The starting design was a nanobody modelled against a DnaA N-terminal domain-containing protein from Actinomycetota, with all three CDR loops on the target. Every structure and binding outcome described here was predicted by computation, and none came from an assay.

Target sequence: MDIVAIRSQWVSILDRLERKDHIAWLAFFDARLVSIDRNTLSLDYSDSQKFATSHQFTASRQKHTALLEEAIFEVLGTKLTIAQDS

Starting nanobody: QVQLVESGGGLVQAGGSLRLSCAASGFTFSKIAIYWYRQAPGKEREWVAAIRIALDRTEYADSVKGRFTISRDNAKNTVYLQMNSLKPEDTAVYYCYVETGEEYWGQGTQVTVSA

Modelled complex:
């Protein structure tokens, strides 16, 4: 899977994520796709973290990331792992 | 087909005001964030302000806080940047930007602030 293929489907992935969990969608809707290596997709979503509340942030991020990975699998048929690039 | 078009730039005296517009067509307007960047000659492009429309949240760089205000007109799919108390250091080409898996930049609008 290359990044161009992921970019072409990214709006569909985000639409799926929104139907699954609107808060998870808010965490990623303006994330930048940086790179992919060995089924790890690197995203830049640091700006979206400014809207998250403080200490619940880590637990919510794990849940939201898992939901994004589910949405990716449902649209692409590929299991990708999300990593934050910075 | 997606498109970002800036307008409203011009020449203004220091202390004056301008309002820039960014018309965003081909996006689902309620589900995007629109970012304003600027680039002065010989400098790197720098972030100025943003509105995350889905969150109804605005953010401003420290250098423009209190002087610049973002607003929007959902019916026109347009974001405005009201620039008050302009300084010569605000002189730049101003760009709007949207990220949706791809990067979308407008063509830019020139703002020139004379002493």
């Amino acid at each position: 899977m290359d990044i161009v293929a992921i970019r072409s489907q990214w709006v569909s992935i985000l639409d799926r994520l929104e139907r699954k969990d609107h808060i998870a969608w808010l965490a990623f809707f303006d994330a930048r796709l940086v790179s992919i290596d060995r089924n790890t997709l690197s995203l830049d979503y640091s700006d979206s973290q400014k809207f998250a509340t403080s200490h619940q942030f880590t637990a919510s991020r794990q849940k939201h990331t898992a939901l994004l990975e589910e949405a990716i699998f449902e649209v692409l048929g590929t299991k990708l792992t999300i990593a934050q690039d910075s | 087909q997606v498109q970002l078009v800036e307008s409203g730039g011009g020449l203004v005296q220091a202390g004056g005001s301008l309002r820039l517009s960014c018309a965003a067509s081909g996006f689902t307007f309620s589900k995007i964030a629109i970012y304003w960047y600027r680039q002065a000659p010989g400098k790197e492009r720098e972030w100025v302000a943003a509105i995350r429309i889905a969150l109804d949240r605005t953010e401003y760089a420290d250098s423009v806080k209190g002087r610049f205000t973002i607003s929007r007109d959902n019916a026109k799919n347009t974001v405005y940047l009201q620039m008050n108390s302009l300084k010569p250091e605000d002189t730049a080409v101003y760009y709007c930007y949207v990220e949706t898996g791809e990067e979308y930049w407008g063509q830019g609008t020139q703002v020139t602030v004379s002493a």

Numbering ran sequentially along each chain, not by an antibody scheme, and residues not marked as the target's belong to the binder. In CDR1, Lys31 formed a salt bridge with target Glu18 and lay against target Trp25, Ala33 covered target Phe29 and Asp30, and Tyr35 hydrogen-bonded to that aspartate. In CDR2, Arg52 paired with target Asp30 and rested on target Phe29 and Phe51, while Ala54, Leu55 and Glu59 met target Trp25, Leu26 and Phe51, respectively. In CDR3, Glu99 sat against target Ala31 and Arg32, and Glu103 formed a salt bridge with the same arginine.

The first variant carried p.Glu99Ala in CDR3, and the modelled interface improved greatly. Alanine only brushed target Phe29, Asp30 and Ala31, but Gly101 gained a backbone-to-backbone hydrogen bond with target Ala31, Lys31 a salt bridge with target Asp15, and Tyr35 contact with target Lys50. The smaller side chain probably let the loop settle closer. This variant became the parent sequence, the base for further mutations.

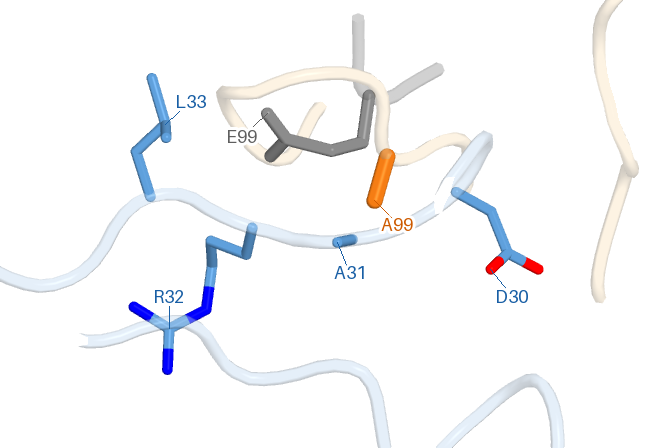
Close-up of p.Glu99Ala, with the old side chain in gray, the new one in orange, and target Asp30, Ala31, Arg32 and Leu33 in blue. Only one of the repeated predictions is pictured each time, with dashes for its possible hydrogen bonds; the text counts only contacts that most of the models share.

In CDR2, p.Arg52Ile was computed to be favorable. In the parent sequence, arginine had hydrogen-bonded to the backbone of target Leu26. Isoleucine gave that up but stayed against target Phe29 and Phe51, whose rings plausibly suited a compact hydrophobic neighbor. Ala54 gained contact with target Trp25, and Tyr97 packed against and hydrogen-bonded to target Asp47. The mutation was kept.

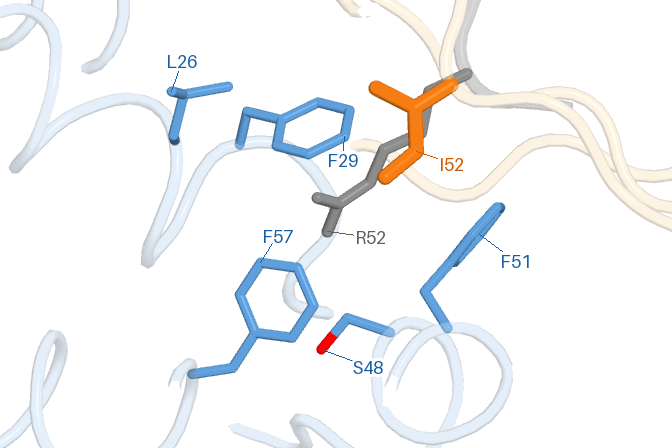
The p.Arg52Ile site with target Leu26, Phe29 and Phe51.

With p.Leu55Phe and p.Gly101Lys together, the modelled interaction got much weaker. Leu55 had touched target Leu26, and the Gly101 backbone had hydrogen-bonded to those of target Ala31 and Leu33. The variant could not be placed reliably on the target, leaving no new contacts to show which mutation was responsible.

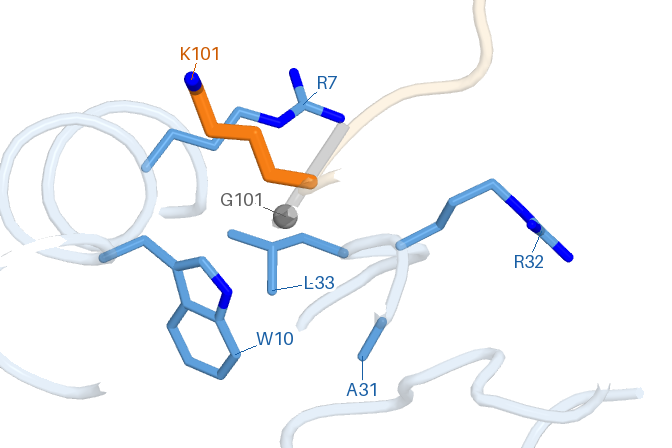
Close-up of p.Gly101Lys with target Arg7, Trp10, Ala31 and Leu33.

Pairing p.Ile32Pro in CDR1 with p.Tyr97Lys in CDR3 was computed to be highly unfavorable, and no dependable binding geometry emerged. Ile32 had only grazed target Phe29, whereas Tyr97 had hydrogen-bonded to target Arg32 and Asp47. Proline may have distorted its loop, or lysine may have failed to replace the tyrosine's bonds.

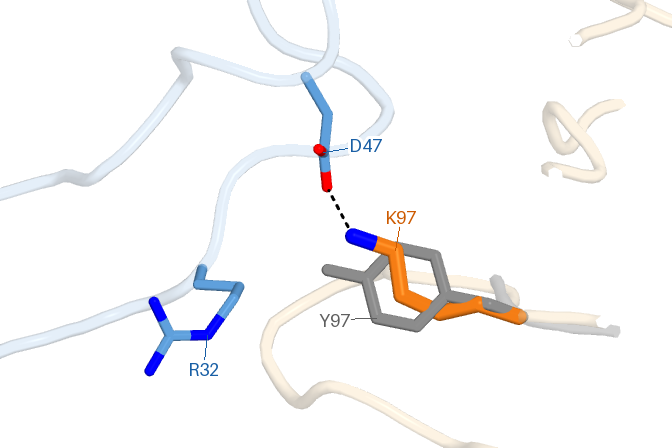
The p.Tyr97Lys site beside target Arg32 and Asp47.

Another variant combined p.Ile51Leu with p.Gly101Arg, and the modelled interface deteriorated sharply. Its position on the target was uncertain. Because Ile51 in CDR2 had made only slight contact with target Phe51, disturbance of the backbone bonds at Gly101 was a plausible cause, though an unproven one.

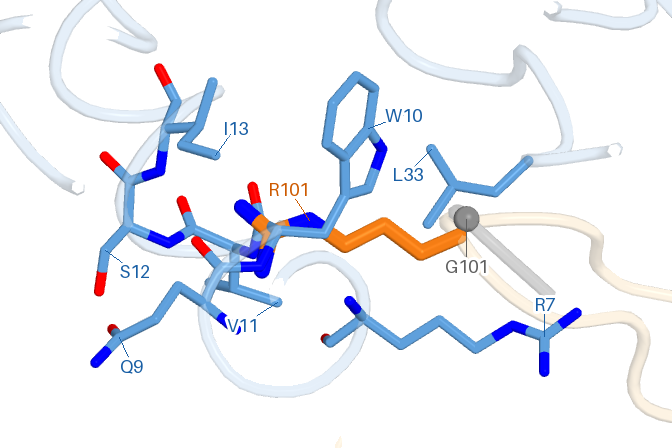
A view of p.Gly101Arg, overlaid on the parent's pose, near target Arg7, Trp10, Val11 and Leu33.

The mutations p.Tyr35Arg and p.Tyr97Asp made the modelled interaction far weaker. Arg35 formed a salt bridge with target Asp30 but lost the tyrosine's bond to the target Asp47 backbone and its packing against target Lys50 and Phe51. Asp97 found no stable partner, and Glu103 came near the like charge of target Asp47. The new ion pair apparently could not replace what the two aromatic side chains had supplied.

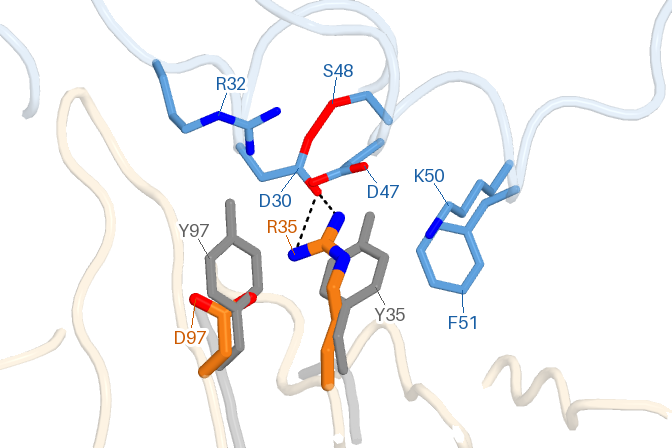
The p.Tyr35Arg and p.Tyr97Asp sites with target Asp30, Arg32, Asp47, Lys50 and Phe51.

Introducing p.Leu55Met with p.Gly101Asp was computed to be strongly unfavorable. Both the contact with target Leu26 and the backbone bonds to target Ala31 and Leu33 were at stake, but without a trustworthy model of the complex the cause stayed unresolved.

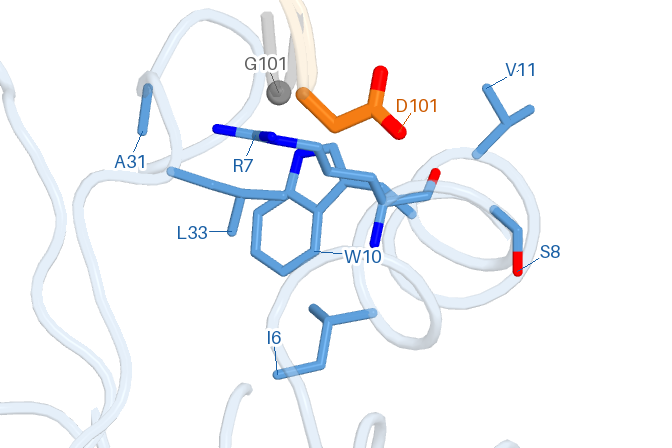
A view of p.Gly101Asp, superimposed on the parent's pose, with target Arg7, Trp10, Ala31 and Leu33.

When p.Glu59Arg accompanied p.Ala99His, the modelled interface deteriorated severely. Arg59 added hydrogen bonds to the backbone of target Lys50 and Phe51, His99 to that of target Ala31, and Tyr37 to target Asp47. However, Gly101 lost its bond to target Ala31, and Tyr97 let go of target Asp47. The bulkier histidine may have displaced CDR3.

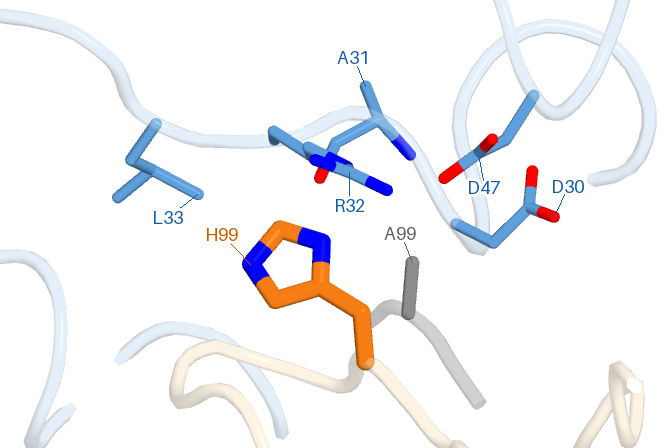
Close-up of p.Ala99His among target Asp30, Ala31, Arg32 and Asp47.

With p.Leu55Ile and p.Thr100Gln together, the modelled interaction got stronger. Ile55 preserved the contact with target Leu26. Thr100 had merely skimmed target Trp10, Leu14, Phe29 and Ala31, while the longer glutamine packed against target Val11, and Ala99 gained contact with target Asp30. The added reach may have helped, although neither mutation was tried alone. Both entered the parent sequence.

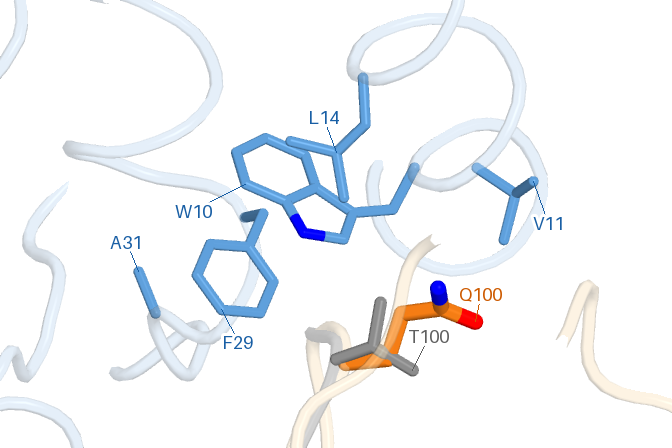
The p.Thr100Gln site with target Trp10, Val11, Leu14 and Phe29.

The CDR2 pair p.Ala50Thr and p.Ile52Leu was computed to be unfavorable. Both positions still touched target Phe51, and Leu52 still met target Phe29, so the contacts did not explain the result.

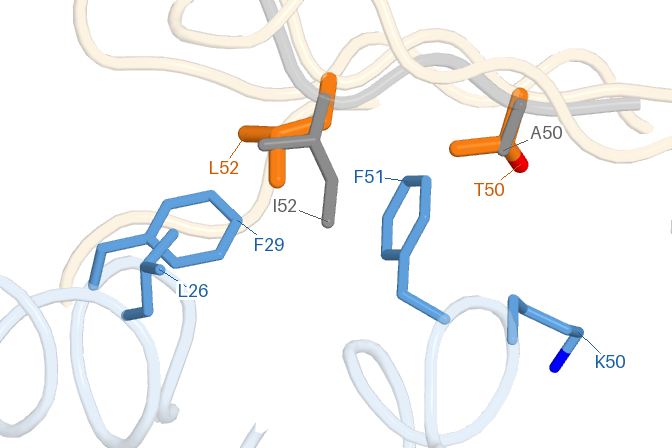
The p.Ala50Thr and p.Ile52Leu sites with target Leu26, Phe29, Lys50 and Phe51.

On its own, p.Ala50Phe made the modelled interaction weaker. Phenylalanine lay against target Phe51 as alanine had, but Tyr35 lost its packing with target Asp47 and Lys50. The large ring probably disturbed the neighboring fit without reaching a new partner.

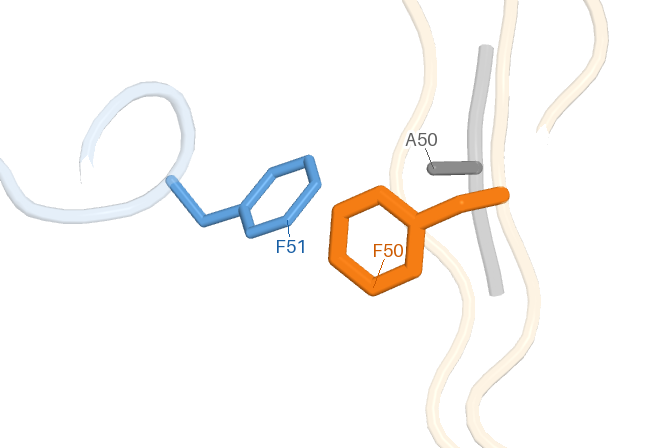
Close-up of p.Ala50Phe beside target Phe51.

The reversion p.Ala99Glu was computed to be very unfavorable. Glutamate added contact with target Ala31 and a salt bridge with target Arg32, yet it also put negative charge close to target Asp47. Repulsion and extra bulk likely outweighed the ion pair.

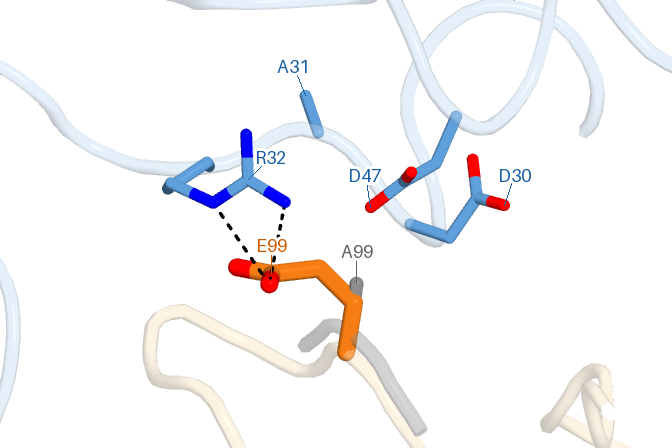
The p.Ala99Glu site with target Asp30, Ala31, Arg32 and Asp47.

After p.Ala33Met in CDR1, the modelled interface deteriorated markedly. Methionine retained contact with target Phe29 and extended to target Phe51, but Tyr35 lost that same ring and Ala99 lost target Asp30. The longer side chain seemed to compete for space already in use.

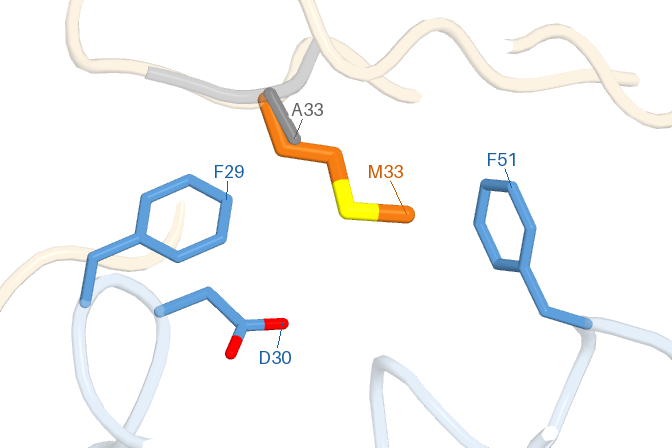
Close-up of p.Ala33Met with target Phe29, Asp30 and Phe51.

Combining p.Ile52Val with p.Tyr97His left the modelled interaction weaker. Valine still met target Phe29 and Phe51, and histidine kept hydrogen bonds to target Arg32 and Asp47 but no longer packed against the aspartate. Either smaller side chain could have loosened the fit.

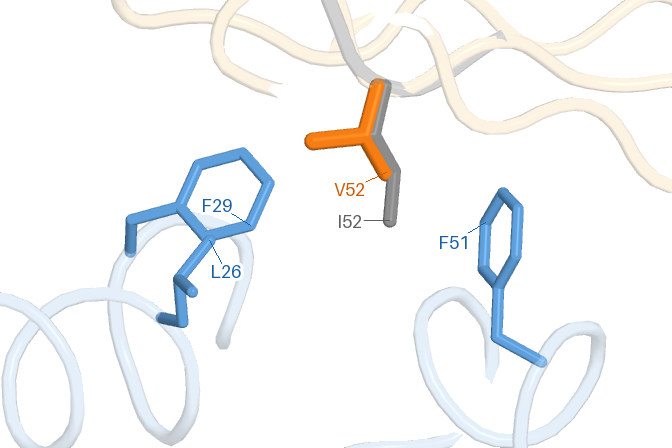
The p.Ile52Val site near target Leu26, Phe29 and Phe51.

Tried alone, p.Glu59Arg left the modelled interface about as good as before and was not adopted. Arginine kept contact with target Phe51 but not target Lys50, while Tyr35 gained a hydrogen bond to the backbone of target Ser48. This pointed to His99 as the likelier problem in the earlier pair, although the parent sequence had since changed.

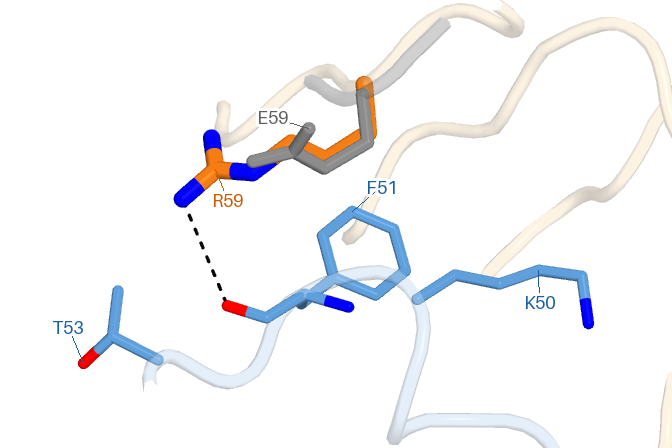
Close-up of p.Glu59Arg with target Lys50, Phe51 and Thr53.

In CDR1, p.Ser30Val was computed to be roughly neutral. Serine had scarcely reached target Trp25, and valine made no persistent contact, consistent with a position on the rim of the interface. Serine was retained.

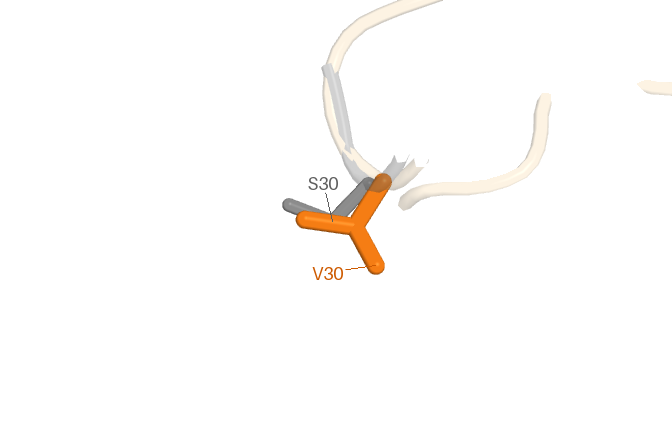
The p.Ser30Val site, with no target residue near enough to draw.

With p.Arg57Ser and p.Gly101Lys, the modelled interface deteriorated. In CDR2, Ser57 still touched target Phe51 but lacked arginine's hydrogen bond to its backbone. Lys101 kept the backbone bonds and lay against target Arg7, Trp10 and Leu33, while Glu102 lost target Arg7 and Ala99 gained target Asp47. A side chain could therefore fit at position 101, and the cost may have come from either mutation.

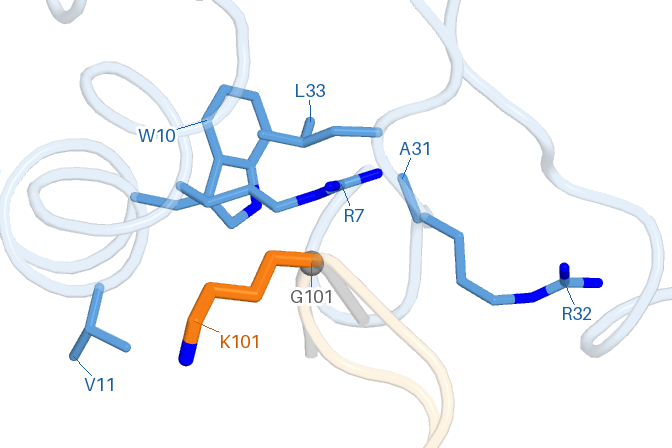
Close-up of p.Gly101Lys among target Arg7, Trp10, Val11, Ala31 and Leu33.

The mutation p.Ala99Gln made the modelled interaction weaker. Glutamine touched target Asp30 and Arg32 as alanine had, but Gly101 traded its backbone bonds with target Ala31 and Leu33 for a bond to target Arg7, and Glu103 lost its packing against target Arg32. Since glutamine is uncharged, size itself appeared to matter here.

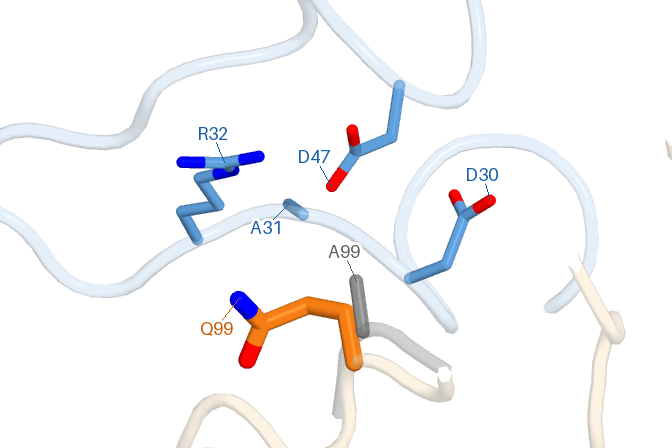
The p.Ala99Gln site with target Asp30, Ala31, Arg32 and Asp47.

The best design overall carried p.Arg52Ile, p.Leu55Ile, p.Glu99Ala and p.Thr100Gln. Its interface was predicted with confidence, and its modelled interaction was far stronger than that of the starting nanobody.

Final sequence: QVQLVESGGGLVQAGGSLRLSCAASGFTFSKIAIYWYRQAPGKEREWVAAIIIAIDRTEYADSVKGRFTISRDNAKNTVYLQMNSLKPEDTAVYYCYVAQGEEYWGQGTQVTVSA

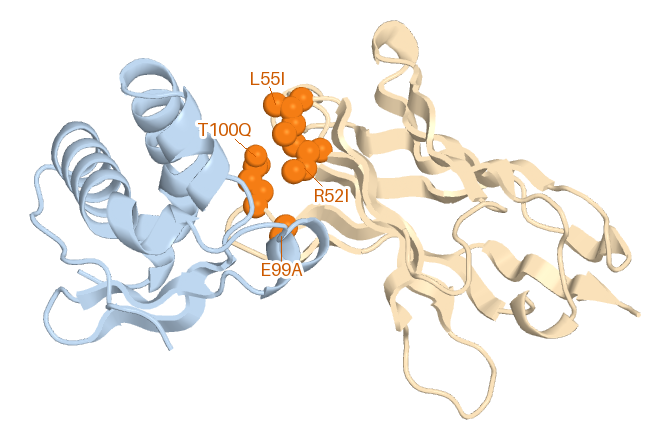
The whole final complex, with the target in pale blue, the binder in pale orange and the mutated side chains as orange spheres.

The predictions favored a binder whose CDR3 backbone bonded to target Ala31 and Leu33, with a small alanine at 99 and glycine at 101. Over the target's hydrophobic patch of Trp25, Leu26, Phe29 and Phe51, they favored isoleucine at 52, an aliphatic residue at 55 and alanines at 33 and 50. Tyrosines at 35 and 97 combined packing with hydrogen bonds around target Asp30, Arg32 and Asp47. Around this core, the preferred design paired Lys31 with target Asp15 and Glu18, Arg57 with the target Phe51 backbone, Gln100 with target Val11, and Glu103 with target Arg32. Positions 30 and 59 each tolerated the one substitution tried.

The predictions argued most clearly against added bulk at 33, 50 or 99, and against glutamate at 99, close to target Asp47. Replacing Tyr35, Tyr97 or Gly101 also looked risky, though that evidence came only from paired mutations. New salt bridges and side-chain contacts were generally computed to be a poor trade when they displaced the backbone bonds or tyrosine packing already in place.